# A minibinder against a Pseudoalteromonas Mov34/MPN/PAD-1 family protein

The target is a Mov34/MPN/PAD-1 family protein from Pseudoalteromonas.

Target sequence: MMNNEEIVFRDKSGQLVVIEPIVVGKLLSYRQMNPLAAEAGGVLIGERRGGHIVICDISEPGPGDHQTRYCVNRKGPHHQQKVMTAFKSSNGHLQYIGEWHTHPEDIPSPSSIDVNSWRGSIHTPHSMVVMIIGRRNIWIGTIFRKVITVFKAIN

Starting minibinder: SEREEDDKQFIVLLEVLQKEDPSAFLSMVSAGLEMMAAFRKYMKARRKGASDDELLEMLLDLVEPAGASEEVAEIAFEALKAN

Here is the predicted structure of the unmutated complex.
Amino acid sequence: MMNNEEIVFRDKSGQLVVIEPIVVGKLLSYRQMNPLAAEAGGVLIGERRGGHIVICDISEPGPGDHQTRYCVNRKGPHHQQKVMTAFKSSNGHLQYIGEWHTHPEDIPSPSSIDVNSWRGSIHTPHSMVVMIIGRRNIWIGTIFRKVITVFKAIN
Amino acid sequence: SEREEDDKQFIVLLEVLQKEDPSAFLSMVSAGLEMMAAFRKYMKARRKGASDDELLEMLLDLVEPAGASEEVAEIAFEALKAN
Repeated sequence: MMNNEEIVFRDKSGQLVVIEPIVVGKLLSYRQMNPLAAEAGGVLIGERRGGHIVICDISEPGPGDHQTRYCVNRKGPHHQQKVMTAFKSSNGHLQYIGEWHTHPEDIPSPSSIDVNSWRGSIHTPHSMVVMIIGRRNIWIGTIFRKVITVFKAIN
Repeated sequence: SEREEDDKQFIVLLEVLQKEDPSAFLSMVSAGLEMMAAFRKYMKARRKGASDDELLEMLLDLVEPAGASEEVAEIAFEALKAN
């Protein structure tokens, strides 16, 4: 029963990543539930609360993006514009916090392509959330200085 | 006020980065309030009459960790001056 409740993830050190209920609903709507469903993806928008992360919104596929069954390139300007809008309206409290995409399998895990892409493109001063939405489960990690830390749902 | 000017100027910087280097833009926004505080130091120095060379160096130090090039920093510097 994930649609109307937050989901809380925790890593081995006790760091939490919280997905707000409205974000859960948006992410689950993009699951690749049939053979023709394209891979979806976007950026994560949220805030840092102490050492913890709350995911408050996402950007979604849109004009300028390239999507296939197994790939999404987030080239459309709407991703950065949503980040800018959130940053401005929150006086800097809502930030670019990570990225998400879908996998067509039930229980997702990152491929070597996913890992290489994250290591090549995410160069930020804080740990960033990397999230994969499968048909039955969500995989979450953080990446910082190319080191990936895996999280587990706790609720 | 000085805070209002700082906030408006910071948005000019972000708009330049969004256009010229979207990766650097996202990295800057991922730093959030820490980056805004560093930018206020740049604005304070500008109000005190720091030289263009000094201000450009401060701006480079601010954006280079996000991956921005010297060329992008120079574009941002000129945009900030033009206000």

All structures and binding effects described here are predicted by computation, and none has been measured.

## Helix 2 and the target's helical face

The first candidate carries K48N, which is predicted to keep binding about steady. Binder position 48 lies in helix 2, where neither lysine nor asparagine makes lasting contact with the target. Elsewhere, binder L26 loses its contact with target Q80 at no evident cost. The starting design remains the parent, meaning the best design so far, from which the next candidate is made.

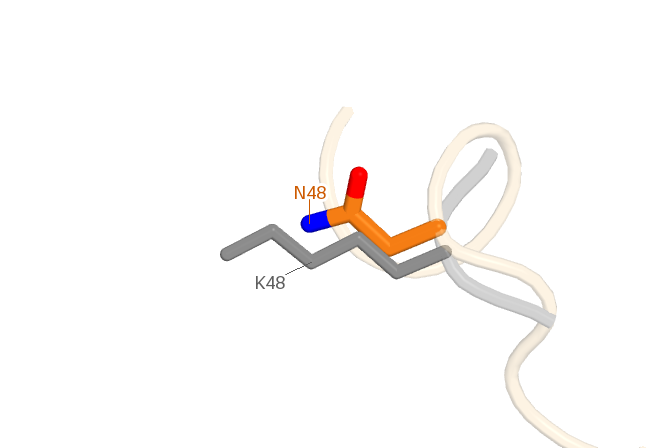
Binder substitution K48N, with the old side chain gray and the new one orange; target residues, blue in close-ups, are too distant to appear. The close-ups each come from a single predicted structure, whose polar contacts are dashed; the text goes by what most predictions agree on, which may be fewer bonds.

The I11L/L26Q/V29K candidate shows a large loss in predicted affinity. In the parent, I11 of helix 1 rests against target K88, while in helix 2 L26 meets target Q80, V83 and Y96, and V29 meets target V83, F87 and Q95. The candidate cannot be placed reliably on the target. Burying an amide and a charge against this largely nonpolar patch is a likely cause, although the substitutions cannot be assessed separately.

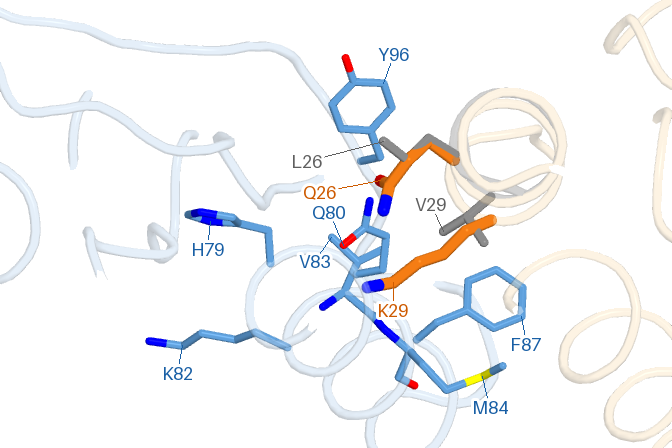
V29K and L26Q, laid onto the parent's pose, near target Q80, V83, F87 and Y96.

Judged against the parent, the modelled hold of F10L/F25Y/L33A on the target is looser. The parent's F10 lies against target F87, its F25 against target Q80, V83 and M84, and its L33 against the target loop at G92 and H93. The candidate's binding geometry is uncertain. Leucine and alanine offer less nonpolar surface than the residues they replace, and tyrosine adds a hydroxyl that needs a partner, so any of the three could contribute.

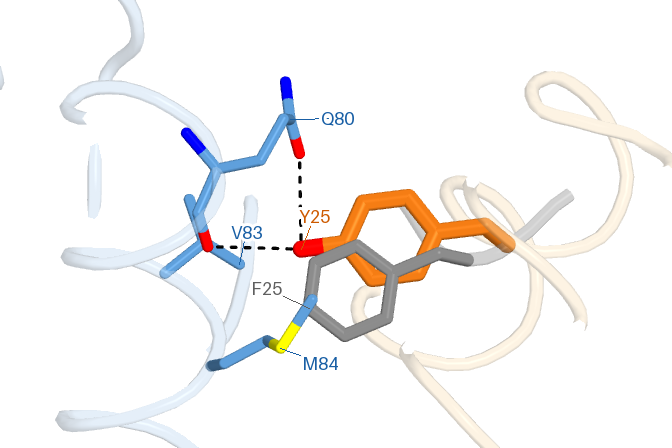
F25Y beside target Q80, V83 and M84.

In predicted binding, the F25W candidate is impaired. No dependable arrangement replaces the phenylalanine's contacts with target Q80, V83 and M84. Tryptophan is also aromatic and largely nonpolar, so this single substitution suggests that the site selects for size and shape, and that the wider indole fits poorly against the target helix.

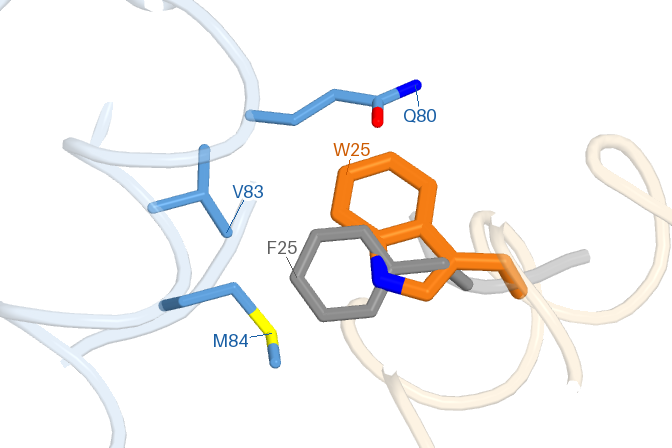
F25W with target Q80, V83 and M84.

The K44E candidate should bind the target more tightly than the parent, according to the prediction. Binder position 44 lies farther along helix 2, and neither side chain engages the target steadily, so contacts do not explain the gain. Reversing the charge might alter long-range electrostatics or the stability of the binder's fold. K44E is carried forward in the new parent.

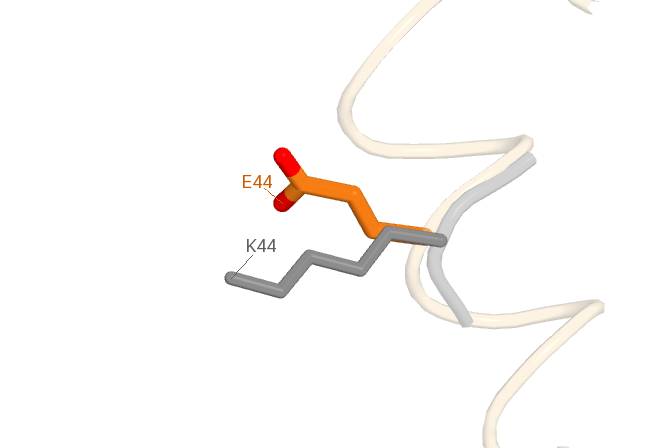
K44E, with no target residue near enough to draw.

## The middle of helix 2

Here Q18M/S30P lowers predicted binding sharply. In the parent, Q18 of helix 1 forms a hydrogen bond with target Q81, and S30 nestles among target Y96, T124 and M128. The candidate has no trustworthy bound model. Methionine cannot reproduce the amide's hydrogen bond, and proline, lacking a backbone NH, tends to distort a helix. Either defect could account for the loss.

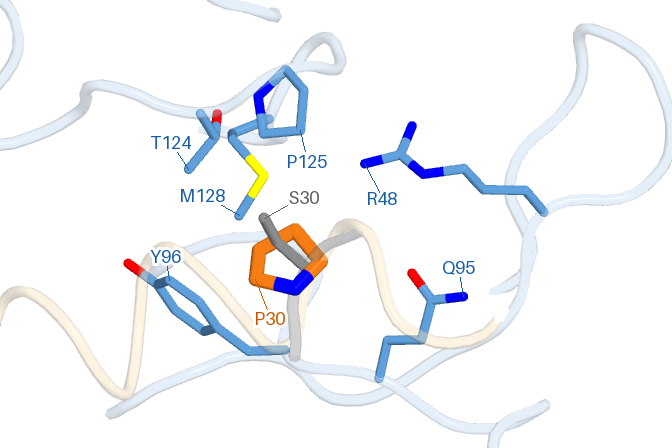
S30P among target residues including Y96, T124 and M128.

Candidate G32Y, modelled against the target, suffers a large loss in affinity. Binder G32 only grazes target F87, G92 and Q95, and with tyrosine there the binder finds no well-defined position. The glycine's light contact probably reflects a close approach of helix 2 that leaves no room for a ring. A residue that contributes little surface can still matter by being small.

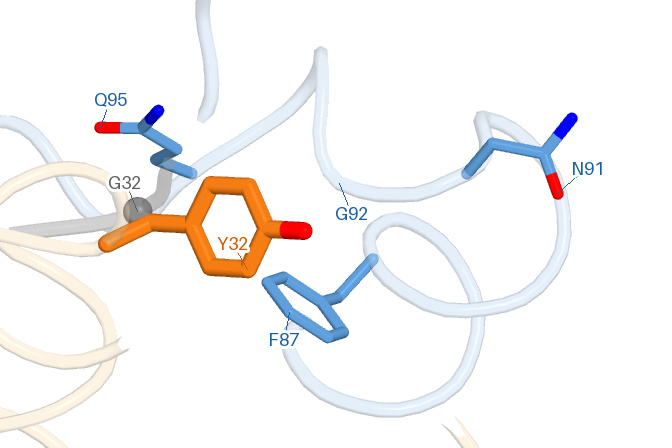
G32Y facing target F87, N91, G92 and Q95.

Compared with the parent, the predicted hold of F25W/L26I is far looser. The parent's F25 and L26 share target Q80 and V83, and reach target M84 and Y96 respectively, but the candidate's contacts cannot be assigned with confidence. F25W alone costs less on the earlier parent, which hints that L26I adds to the damage. Isoleucine branches nearer the backbone than leucine and may not fill the same space.

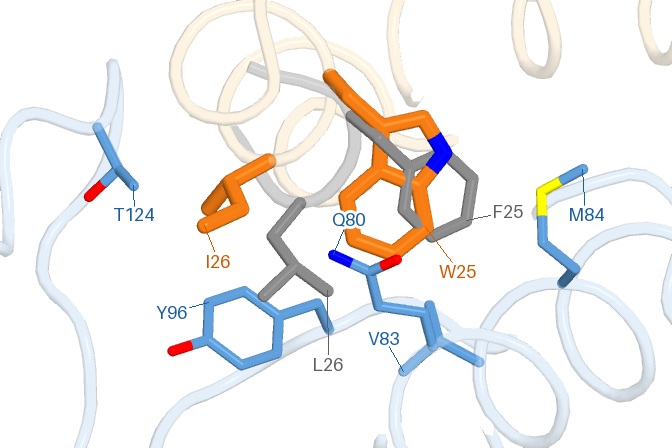
F25W and L26I with target Q80, V83, M84, Y96 and T124.

As for computed binding, the L26I/S30E candidate is severely impaired. Both original binder residues touch target Y96, and the candidate no longer settles into a clear orientation. Glutamate may be too long and too costly to desolvate where serine fits beside target T124 and M128. L26I again accompanies a large loss, but neither substitution is tried alone, so the blame cannot be divided.

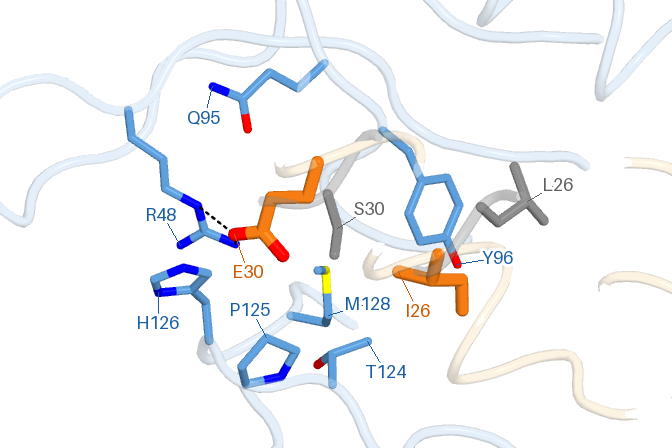
S30E and L26I near target R48, Y96, T124, H126 and M128.

## The rim along target Q80, M84 and K88

The P22G/K41E/L80I candidate is expected to bind more tightly than the parent. Binder P22, near the start of helix 2, leans on target Q80, which glycine only brushes. Binder positions 41 in helix 2 and 80 in helix 4 have no persistent target contact before or after, so the contacts offer no explanation. Glycine might relax the entry into the helix, and K41E repeats the charge reversal of K44E, but no single substitution can be credited. All three pass into the new parent.

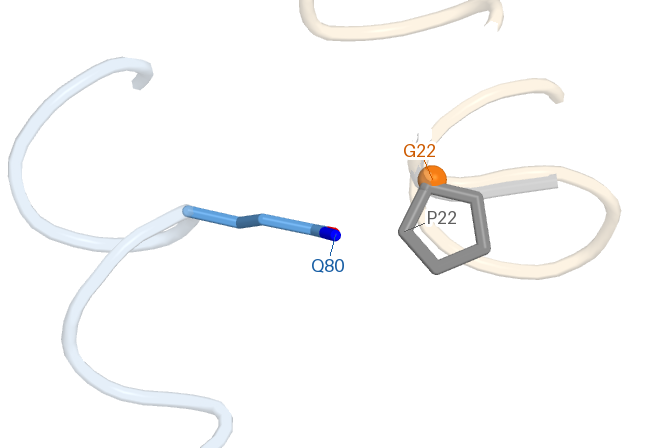
P22G next to target Q80.

Here E15I lowers predicted binding. Binder E15, in helix 1, skims target M84 and K88, whereas isoleucine keeps only a faint contact with M84. The hydrogen bond from binder Q18 to target Q81 also disappears. The glutamate may offer a loose electrostatic attraction to target K88 that helps to position helix 1, something a hydrocarbon side chain cannot supply.

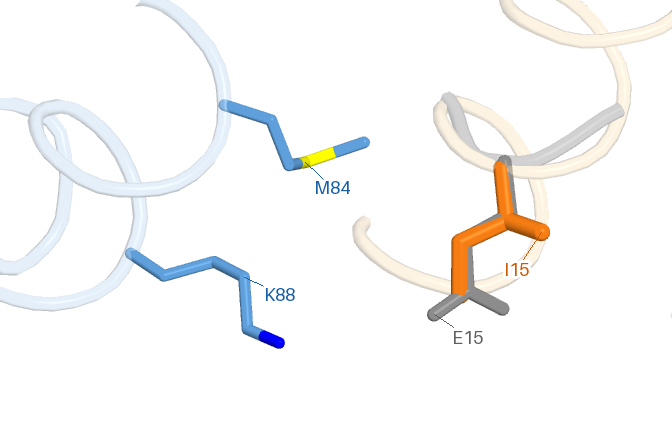
E15I opposite target M84 and K88.

Candidate G22S shows a loss in computed affinity. The binder's new serine forms a hydrogen bond with target Q80, which glycine scarcely reaches, so the contacts alone would suggest the opposite result. An exposed hydrogen bond competes with water and may be worth little. Since the designs with proline and serine both trail the one with glycine, backbone freedom may matter more here than touching Q80.

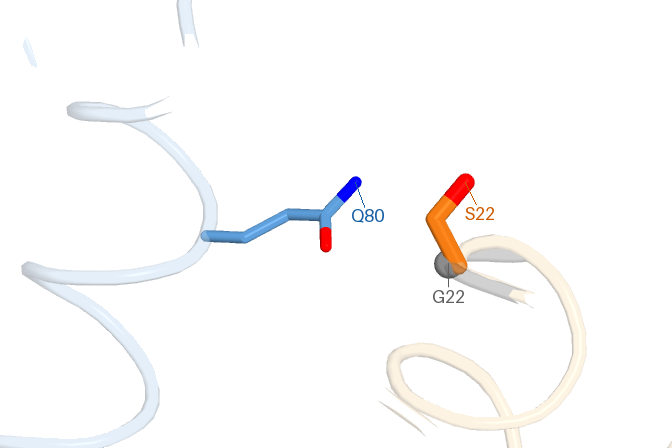
G22S beside target Q80.

Set against the parent, the modelled grip of L14K/E15Y/A31Y is much looser. The parent's L14 covers target M84 and F87, its E15 lies at the edge of target M84 and K88, and its A31 lightly meets target P125 and H126. No reliable complex emerges for the candidate. Lysine would bring a charge onto a nonpolar patch, while the tyrosines would remove the acid near target K88 and might crowd the target loop. Their separate effects are unknown.

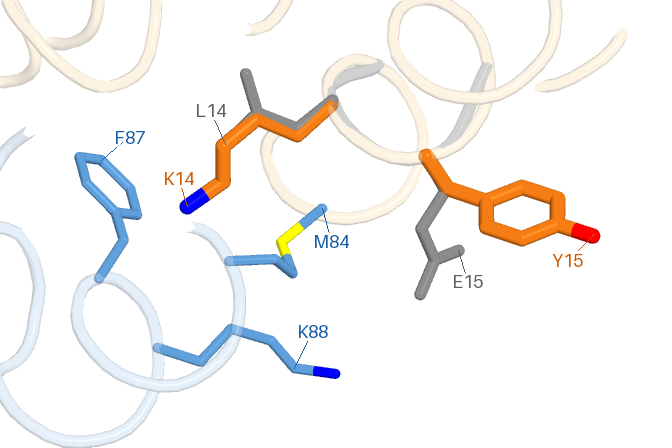
L14K and E15Y, laid onto the parent's pose, with target M84, F87 and K88.

## The scaffold behind the interface

In terms of predicted binding, the Y42F/K48N candidate is improved. Neither of these helix 2 positions holds a contact with the target before or after, but binder L26 now also reaches target K75. Because K48N alone is neutral in the starting design, Y42F is the likelier contributor, though it is never tried alone. Removing its hydroxyl might subtly adjust how the binder's helices fit together. Both substitutions are kept in the new parent.

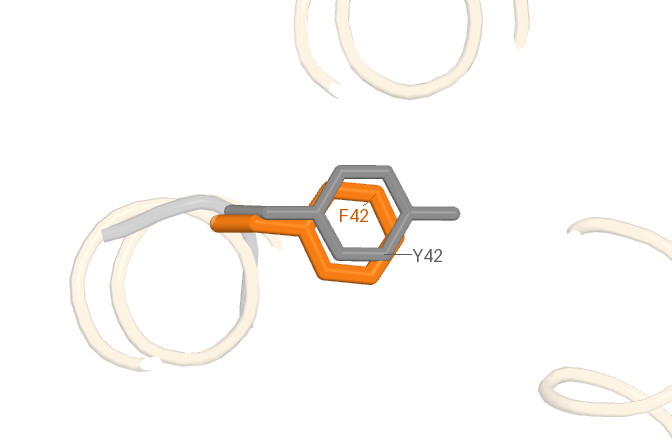
Y42F, with no target residue close enough to show.

The E2I candidate is predicted to bind less tightly than the parent. Binder position 2, at the beginning of helix 1, has no stable target partner in either form, yet the contact between binder L26 and target K75 is lost. Any effect is presumably indirect. Glutamate generally suits the amino end of a helix, where it complements the helix dipole.

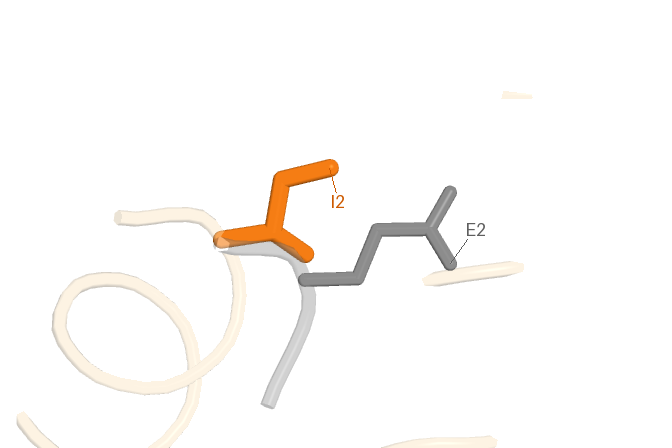
E2I, with the target too distant to draw.

Here S69T/E70K/E74K lowers computed binding. Binder S69 lies in a loop and E70 and E74 in helix 4, and neither they nor their replacements engage the target consistently. Binder L26 again parts from target K75. Turning two acids into lysines runs opposite to the retained K44E and K41E, which suggests a preference for a more negative binder, although this candidate does not isolate charge.

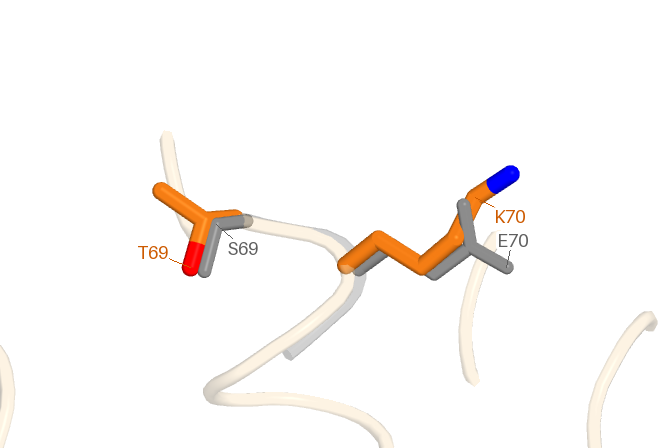
S69T and E70K, with no target residue in range.

Candidate E2I/L62I/S69T shows essentially no change in predicted affinity, and the parent stays. None of these binder positions, including 62 in helix 3, contacts the target steadily in either form. The backbone of binder G32 gains a hydrogen bond to target Q95, while binder L26 loses target K75. The new bond may offset the cost seen with E2I alone, but losing the K75 contact evidently need not weaken predicted binding.

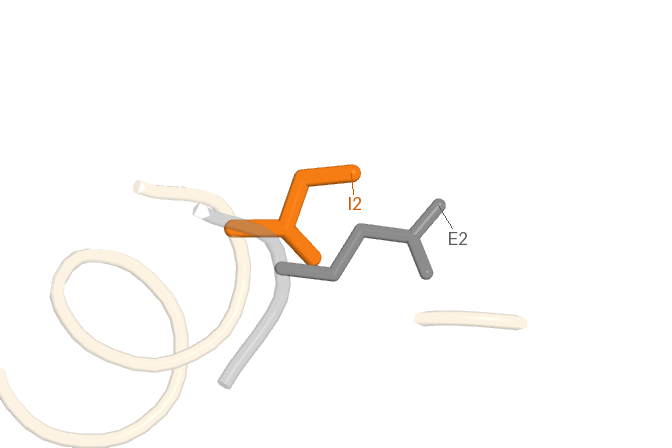
E2I in the E2I/L62I/S69T candidate, with no target residue near enough to appear.

## The interface as a whole

The best design overall carries P22G/K41E/Y42F/K44E/K48N/L80I. It is predicted to bind far better than the starting design, and its interface is modelled with confidence.

Final sequence: SEREEDDKQFIVLLEVLQKEDGSAFLSMVSAGLEMMAAFREFMEARRNGASDDELLEMLLDLVEPAGASEEVAEIAFEAIKAN

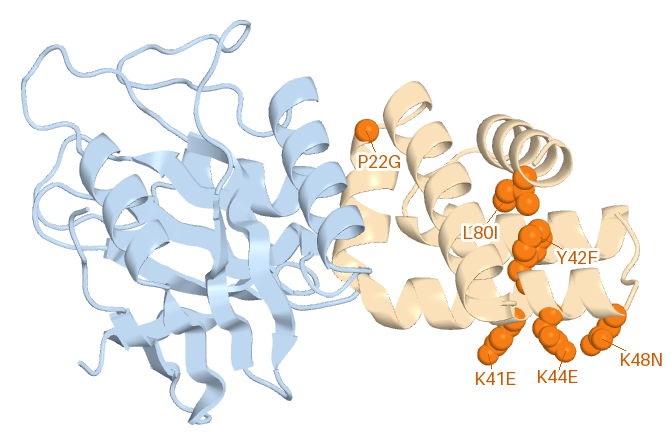
The whole final complex, with the target pale blue, the binder pale orange and the side chains that differ from the start as orange spheres.

The predictions favor a closely fitted nonpolar surface over target V83, M84, F87 and Y96, supplied by binder F10, I11 and L14 in helix 1 and F25, L26, V29 and M36 in helix 2. Binder L33 extends this surface to target G92 and H93. Polar side chains surround it, with hydrogen bonds from binder Q18 to target Q81, binder S27 to the backbone of target H123, and binder E34 to target H126. Small residues appear to suit binder positions 30 to 32, with glycine preferred at 22 and glutamate at 15.

The predictions disfavor tryptophan at binder position 25 and tyrosine at 32. Less directly, since these come in combinations, they argue against polar or charged residues in the nonpolar patch, isoleucine at 26, and proline or glutamate at 30. The predicted gains all come with the central contact residues left intact and with substitutions at the rim or in the scaffold, where acidic residues seem preferable to lysines.